Substitutions in an antibody Fv against a HicA family toxin

The target was a HicA family addiction module toxin from Phyllobacteriaceae, possibly a single domain of it. The site spanned a helix and the neighboring strands and loops.

Target sequence: MPLIETNTRKIIIRLLRDGWVSFGGGKHDKYEHPERPEVMIIVPRHREQSPGVARSIARLAAWI

Starting Fv, heavy chain (HC) and light chain (LC): VH: EVKLQQSGAELVKPGASVKLSCTASGFTFTRYYMHWVKQRPGQGLEWIGRIDAGSGDTKYDPKFQGKATITVDMYSNIAYLRLTSLTSEDTAVYYCGRSRHLQGIDLWGAGTTVTVSS VL: DIELTQSPSSVPVTLGESVSISCRSSTSLLDERFLTSLYWFLQRPGQSPQLLIYYVEIRASGVSDRFSGSGSGTDFTLRISRVEAGDFGVYYCLQGLDGVDTFGSGTKLEIK

Structure prediction before any mutation:
Amino acid sequence: MPLIETNTRKIIIRLLRDGWVSFGGGKHDKYEHPERPEVMIIVPRHREQSPGVARSIARLAAWI
Amino acid sequence: EVKLQQSGAELVKPGASVKLSCTASGFTFTRYYMHWVKQRPGQGLEWIGRIDAGSGDTKYDPKFQGKATITVDMYSNIAYLRLTSLTSEDTAVYYCGRSRHLQGIDLWGAGTTVTVSS
Amino acid sequence: DIELTQSPSSVPVTLGESVSISCRSSTSLLDERFLTSLYWFLQRPGQSPQLLIYYVEIRASGVSDRFSGSGSGTDFTLRISRVEAGDFGVYYCLQGLDGVDTFGSGTKLEIK
Repeated sequence: MPLIETNTRKIIIRLLRDGWVSFGGGKHDKYEHPERPEVMIIVPRHREQSPGVARSIARLAAWI
Repeated sequence: EVKLQQSGAELVKPGASVKLSCTASGFTFTRYYMHWVKQRPGQGLEWIGRIDAGSGDTKYDPKFQGKATITVDMYSNIAYLRLTSLTSEDTAVYYCGRSRHLQGIDLWGAGTTVTVSS
Repeated sequence: DIELTQSPSSVPVTLGESVSISCRSSTSLLDERFLTSLYWFLQRPGQSPQLLIYYVEIRASGVSDRFSGSGSGTDFTLRISRVEAGDFGVYYCLQGLDGVDTFGSGTKLEIK
């Protein structure tokens, strides 16, 4: 079973490298990608993400 | 084409005011911060402040409080820098630049030279 | 107030050499998203600044992989491998914490 990254810094760095752009905003930060306008990713402001949230992000980002 | 077009050079007298403009094209202006940066002859870069082009919210370096005012016209996609009570210390090149949240200042204008002469 | 100190202030470099440029912050630049708000720019003679690196380590679009950023805490490094003619100019670090930015003092990269 491949491990899913849960560290928020590493998740965001990878999103930024993949071309995701932050909207900014309140408790949950939104990210959009110009080539995937139908997808929005939210990364909550916790040092570590829960396994469920981390998996959801990875799935939306097409890492898995 | 994504670009920032800055207004032309200014020659002004001490005590006067000047308003510089920076016109954005090719991107959604209201999603960006617009920054102003000062560079005196032979010196380094000094950040003046920035404005959220969508909300109008500003932040300034404290040393420019009372000297500089940043505004936008979001319908014309123009950011402005107003400098007041000009002195020889204000002689510099002034750059505009844009950034998004969690991005650096990734696009810069060519700069506007302001010369304050007695 | 956050201060950024760059060293060295200038460095002569031969084409093809590698070089490192240092930036030290007076305080941690960790932001509310657990990213370190440190950026690098190059200003070539007579030109506007150009973004090279954001968030310590991410190269901006179109920037050669000869540029790499690293660091943690308060100490940051920009590395330039195989220096080319287009790399000469002044390098600035910038901190963007809390929306009030500060440029470092600059490091001039010169031929020889």

Numbering ran sequentially along each chain, and residues without an HC or LC label belong to the target. All structures and binding outcomes were computed, not measured. Each variant was compared with the baseline, the best design up to that point.

The first variant combined L to Y at HC position 102 with R to Q at LC 33, F to G at LC 34 and L to Y at LC 35. HC L102 had touched S22 and Y31, and LC R33 had formed a salt bridge with D29. LC F34 had rested on T8, R45, H46 and R47, and LC L35 on R9, I12 and I13. Predicted affinity after these substitutions was greatly reduced. No reliable binding pose emerged, possibly because CDR-L1 lost a charge pair and an aromatic ring together.

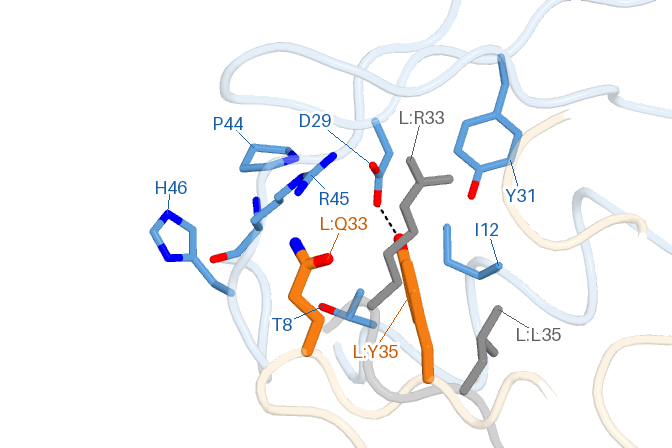
R to Q at LC 33 and L to Y at LC 35 near I12, D29 and R45, with old side chains gray, new ones orange and target residues blue. In every panel, a dashed line is a polar contact in that particular model; the discussion ignores those that don't recur across predictions.

The next substitution was T to D at LC position 36, a CDR-L1 residue without steady target contact. The model suggested that it left affinity higher than before. LC D36 made no steady contact either, although HC Q103 now packed against V21. The acid may have suited the nearby arginine-rich surface, but the contacts did not establish a cause. This became the baseline.

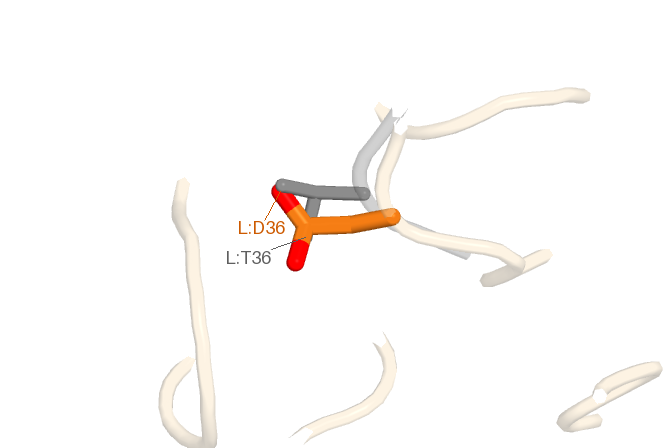
T to D at LC 36, with no target residue close enough to draw.

The third variant carried L to I at HC position 102, L to F at LC 35 and Y to F at LC 54. HC L102 had packed on S22 and Y31, with a backbone hydrogen bond to S22. LC L35 had covered R9, I12 and I13, and framework LC Y54 had touched L16. The variant was classified as affinity-reducing in the prediction. HC I102 traded Y31 and the hydrogen bond for L16, LC F35 lost I13, and LC F54 kept L16. The ring at LC 35 may have fitted the helix less well than leucine.

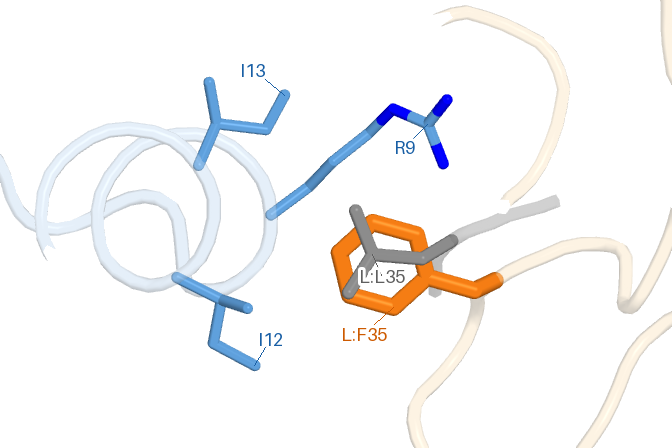
L to F at LC 35 beside R9, I12 and I13.

H to A at HC position 101 was then combined with R to N at LC 33 and L to Y at LC 97. HC H101 had lain along S22, F23 and G24, LC R33 had touched I12 and paired with D29, and LC L97 had no steady contact. Computed affinity after these substitutions fell sharply. HC A101 reached only S22, LC N33 held D29 by just a hydrogen bond, and LC Y97 stayed off the target. Lost packing and the missing salt bridge probably outweighed new CDR-H3 contacts with L16 and W20.

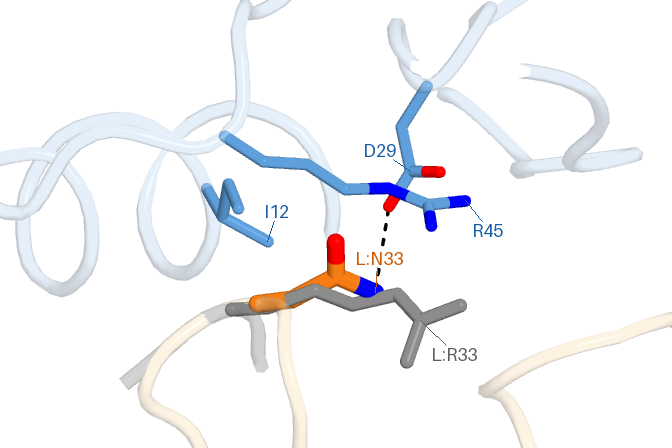
R to N at LC 33 near I12, D29 and R45.

The fifth variant made L to F at HC position 102, E to Q at LC 57 and I to V at LC 58. HC L102 had contacted S22 and Y31. In CDR-L2, LC E57 had formed salt bridges with R9 and R17, and LC I58 had packed on I13, L16 and R17. The model suggested that affinity stayed about where it was, so the baseline was kept. HC F102 only grazed the target, LC Q57 hydrogen-bonded to R9, and LC V58 retained I13 and L16. A new backbone hydrogen bond from HC H101 to S22 may have helped offset the losses.

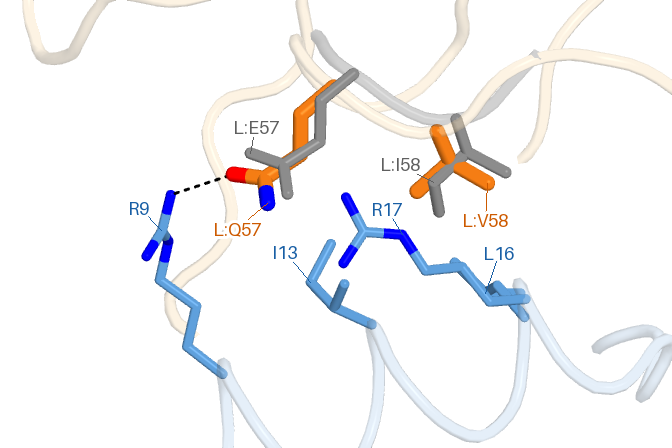
E to Q at LC 57 and I to V at LC 58 facing R9, I13, L16 and R17.

Next came L to V at LC position 30, which had no steady target contact. The predicted classification was affinity-neutral. The valine also stayed clear of the target, consistent with the lack of effect, and was not retained.

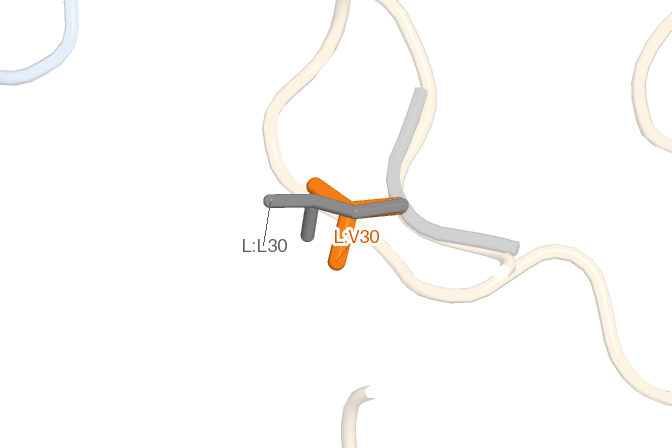
L to V at LC 30, with no target residue in drawing range.

The seventh variant combined L to G at HC position 102, F to E at LC 34, Y to F at LC 54 and Y to D at LC 55. HC L102 had touched S22 and Y31, and LC F34 had touched T8, H46 and R47. LC Y54 had packed on L16, while LC Y55 brushed I13 and L16. Modelled affinity after these substitutions was much reduced, and the pose was uncertain. Replacing rings with acids probably removed useful packing, even beside the basic R47.

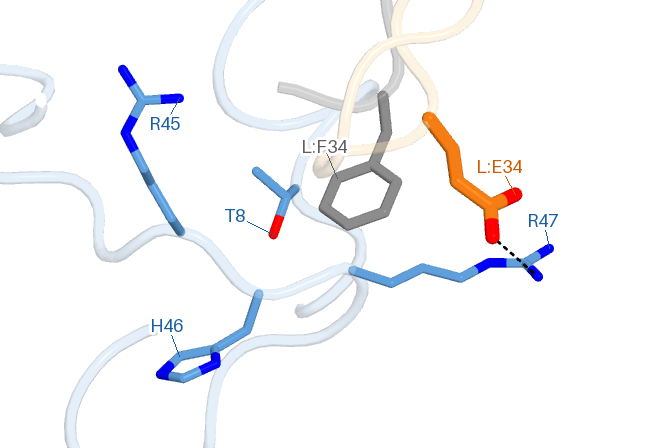
F to E at LC 34 beside T8, R45, H46 and R47.

R to D at HC position 100 was tested with Q to F at HC 103 and E to W at LC 57. HC R100 had touched V21 and paired with E32, HC Q103 had touched V21 and hydrogen-bonded to S22, and LC E57 had bridged R9 and R17. The model suggested affinity far lower than before and gave no dependable pose. An acid facing E32 could have been repelled, and the large rings may have crowded the interface.

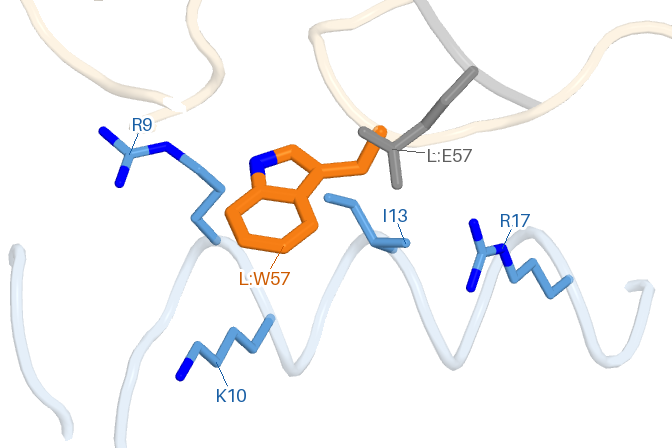
E to W at LC 57 near R9, K10, I13 and R17.

The ninth variant carried L to Y at HC position 102, Q to Y at HC 103, L to S at LC 35 and I to M at LC 58. Both HC residues had contacted S22, and both LC residues had packed on the helix around I13. It was classified as strongly affinity-reducing by the model, with no trustworthy pose. Adjacent tyrosines may have been too bulky, and serine offered little to the nonpolar I12 and I13.

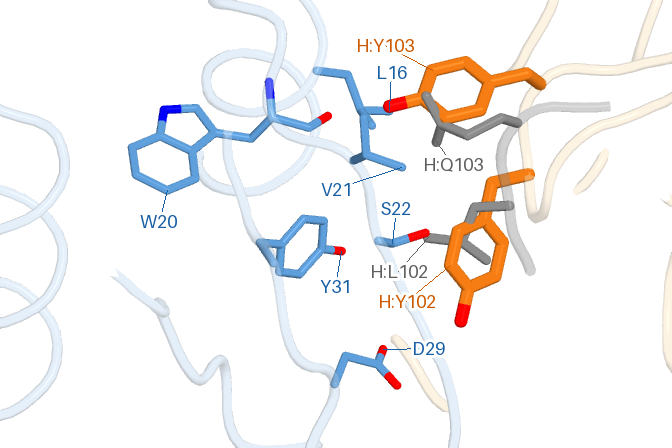
L to Y at HC 102 and Q to Y at HC 103 near L16, V21, S22 and Y31.

Q to G at HC position 103 was then combined with L to V at LC 30, F to W at LC 34 and V to A at LC 56. HC Q103 had contacted V21 and S22, LC F34 had packed on T8, H46 and R47, and the other two had no steady contact. Predicted affinity after these substitutions improved, making this the baseline. LC W34 kept those partners and added R45, while the other new residues stayed off the target. LC R33 gained packing and a backbone hydrogen bond at H28, though CDR-H3 lost some packing on S22 and F23. The broader indole ring plausibly suited the basic loop, but its contribution was not isolated.

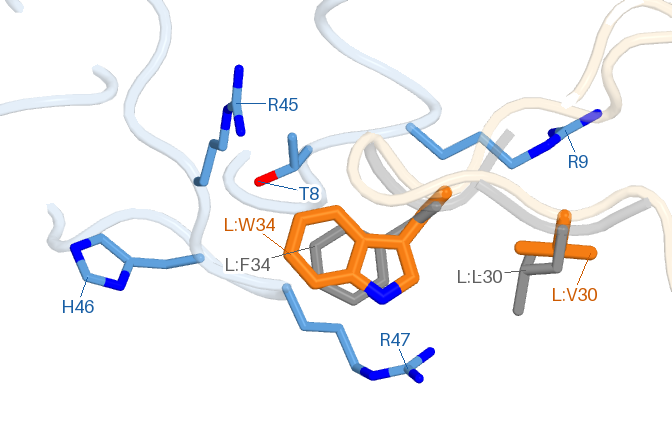
F to W at LC 34 and L to V at LC 30, shown with T8, R9, R45, H46 and R47.

The eleventh variant was S to D at HC position 55, a CDR-H2 residue with no steady contact. The model suggested essentially unchanged affinity. The aspartate found no lasting partner despite the nearby K27, and the baseline stood.

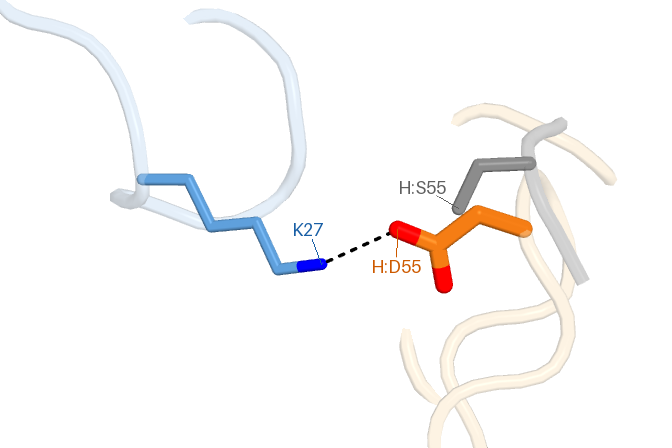
S to D at HC 55 near K27.

The following variant made R to G at HC position 31, R to Y at HC 100, E to L at LC 32 and D to S at LC 36. Both HC arginines had paired with the target's E32, and HC R100 had also packed along V21 to F23. LC E32 had grazed R45, and LC D36 had grazed R9. The computed classification was affinity-reducing. HC Y100 hydrogen-bonded to the backbone of S22 and G24, LC L32 still grazed R45, and HC G31 and LC S36 made no steady contact. Losing both salt bridges was a likely cost, as was removing acids near target arginines.

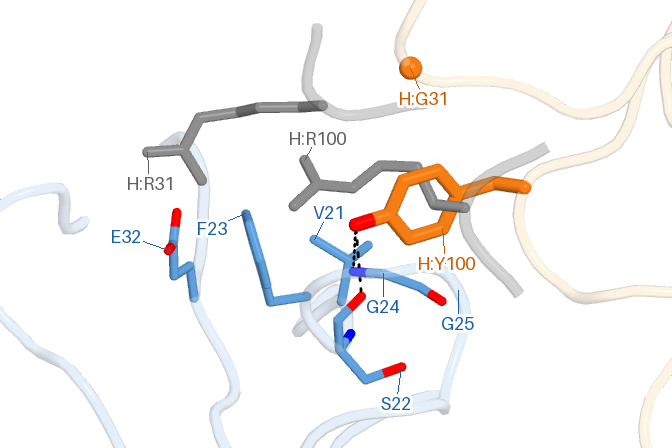
R to Y at HC 100 and R to G at HC 31 beside V21 to G25 and E32.

The thirteenth variant combined R to K at HC position 31, D to E at HC 52, L to T at LC 35 and Y to P at LC 55. HC R31 had paired with E32, HC D52 had touched G25, LC L35 had covered I12 and I13, and LC Y55 had packed on L16. Expected affinity after these substitutions dropped steeply, and no pose could be trusted. The HC changes preserved charge, so suspicion fell more on lost helix packing and a proline that could distort CDR-L2.

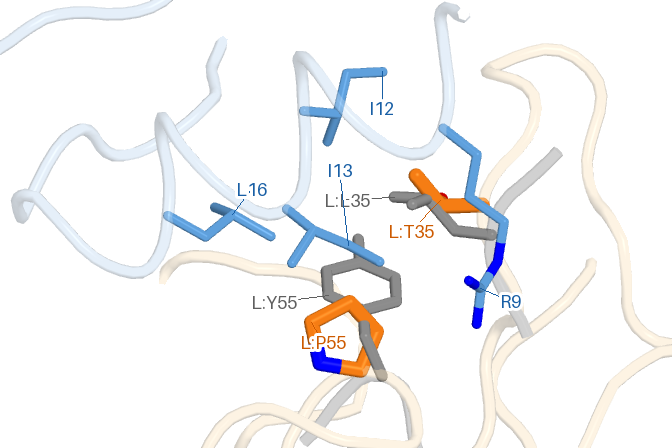
L to T at LC 35 and Y to P at LC 55 facing R9, I12, I13 and L16.

H to G at HC position 101 was tried with R to Y at LC 33 and L to F at LC 35. HC H101 had touched V21 and hydrogen-bonded to S22. LC R33 had packed on I12 and hydrogen-bonded to Y31 and the H28 backbone, and LC L35 had rested on I12 and I13. The model suggested affinity far lower than before, without a settled pose. Glycine may have loosened CDR-H3, while the rings probably could not reproduce the reach of arginine or the fit of leucine.

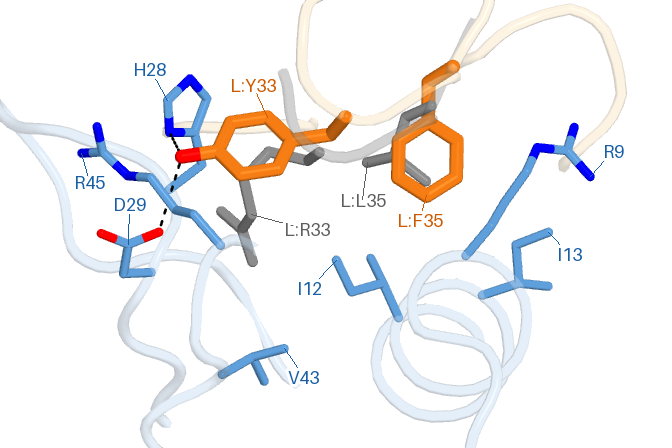
R to Y at LC 33 and L to F at LC 35 near I12, I13, H28 and D29.

Another variant carried S to R at HC position 99, I to M at HC 105 and V to I at LC 100, all CDR3 positions without steady target contact. It was classified as affinity-enhancing in the prediction and became the baseline. None of the new residues held a target contact, but HC R31, HC Y32 and HC H101 now packed around F23. HC R100 lost its E32 salt bridge and its hydrogen bond to S22, and HC H101 left V21. The gain was probably indirect, perhaps from reshaping CDR-H3.

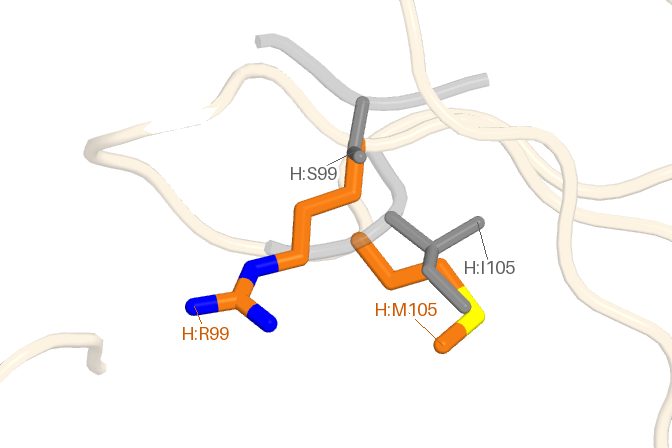
S to R at HC 99 and I to M at HC 105, with no target residue near enough to show.

This last baseline was the best design, with a confidently modelled interface and predicted affinity far above the start. It carried HC R99, G103 and M105, and LC V30, W34, D36, A56 and I100.

Final sequence: VH: EVKLQQSGAELVKPGASVKLSCTASGFTFTRYYMHWVKQRPGQGLEWIGRIDAGSGDTKYDPKFQGKATITVDMYSNIAYLRLTSLTSEDTAVYYCGRRRHLGGMDLWGAGTTVTVSS VL: DIELTQSPSSVPVTLGESVSISCRSSTSLVDERWLDSLYWFLQRPGQSPQLLIYYAEIRASGVSDRFSGSGSGTDFTLRISRVEAGDFGVYYCLQGLDGIDTFGSGTKLEIK

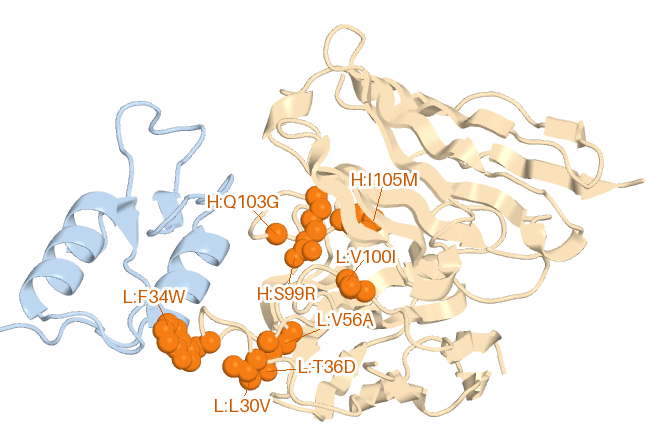
The final complex, with the target pale blue, the binder pale orange and side chains that differ from the start as orange spheres.

The predictions favored a large aromatic at LC 34 against T8 and R45 to R47, arginine at LC 33 near D29, and leucine at LC 35 on I12 and I13. Tyrosine at LC 55 and an aliphatic residue at LC 58 covered L16. LC E57 paired with R9 and R17, although glutamine was tolerated in one combination. On the other side, the predictions favored HC R31 opposite E32, with HC Y32, R100 and H101 around F23 and HC L102 on S22 and Y31. Aspartate at LC 36 helped without steady contact.

The predictions disfavored variants that replaced LC R33, LC L35, HC R100 or HC H101, stripped the ring from LC 34 or 55, or put an aromatic at HC 103. Those substitutions always came in groups, so their individual costs remained uncertain.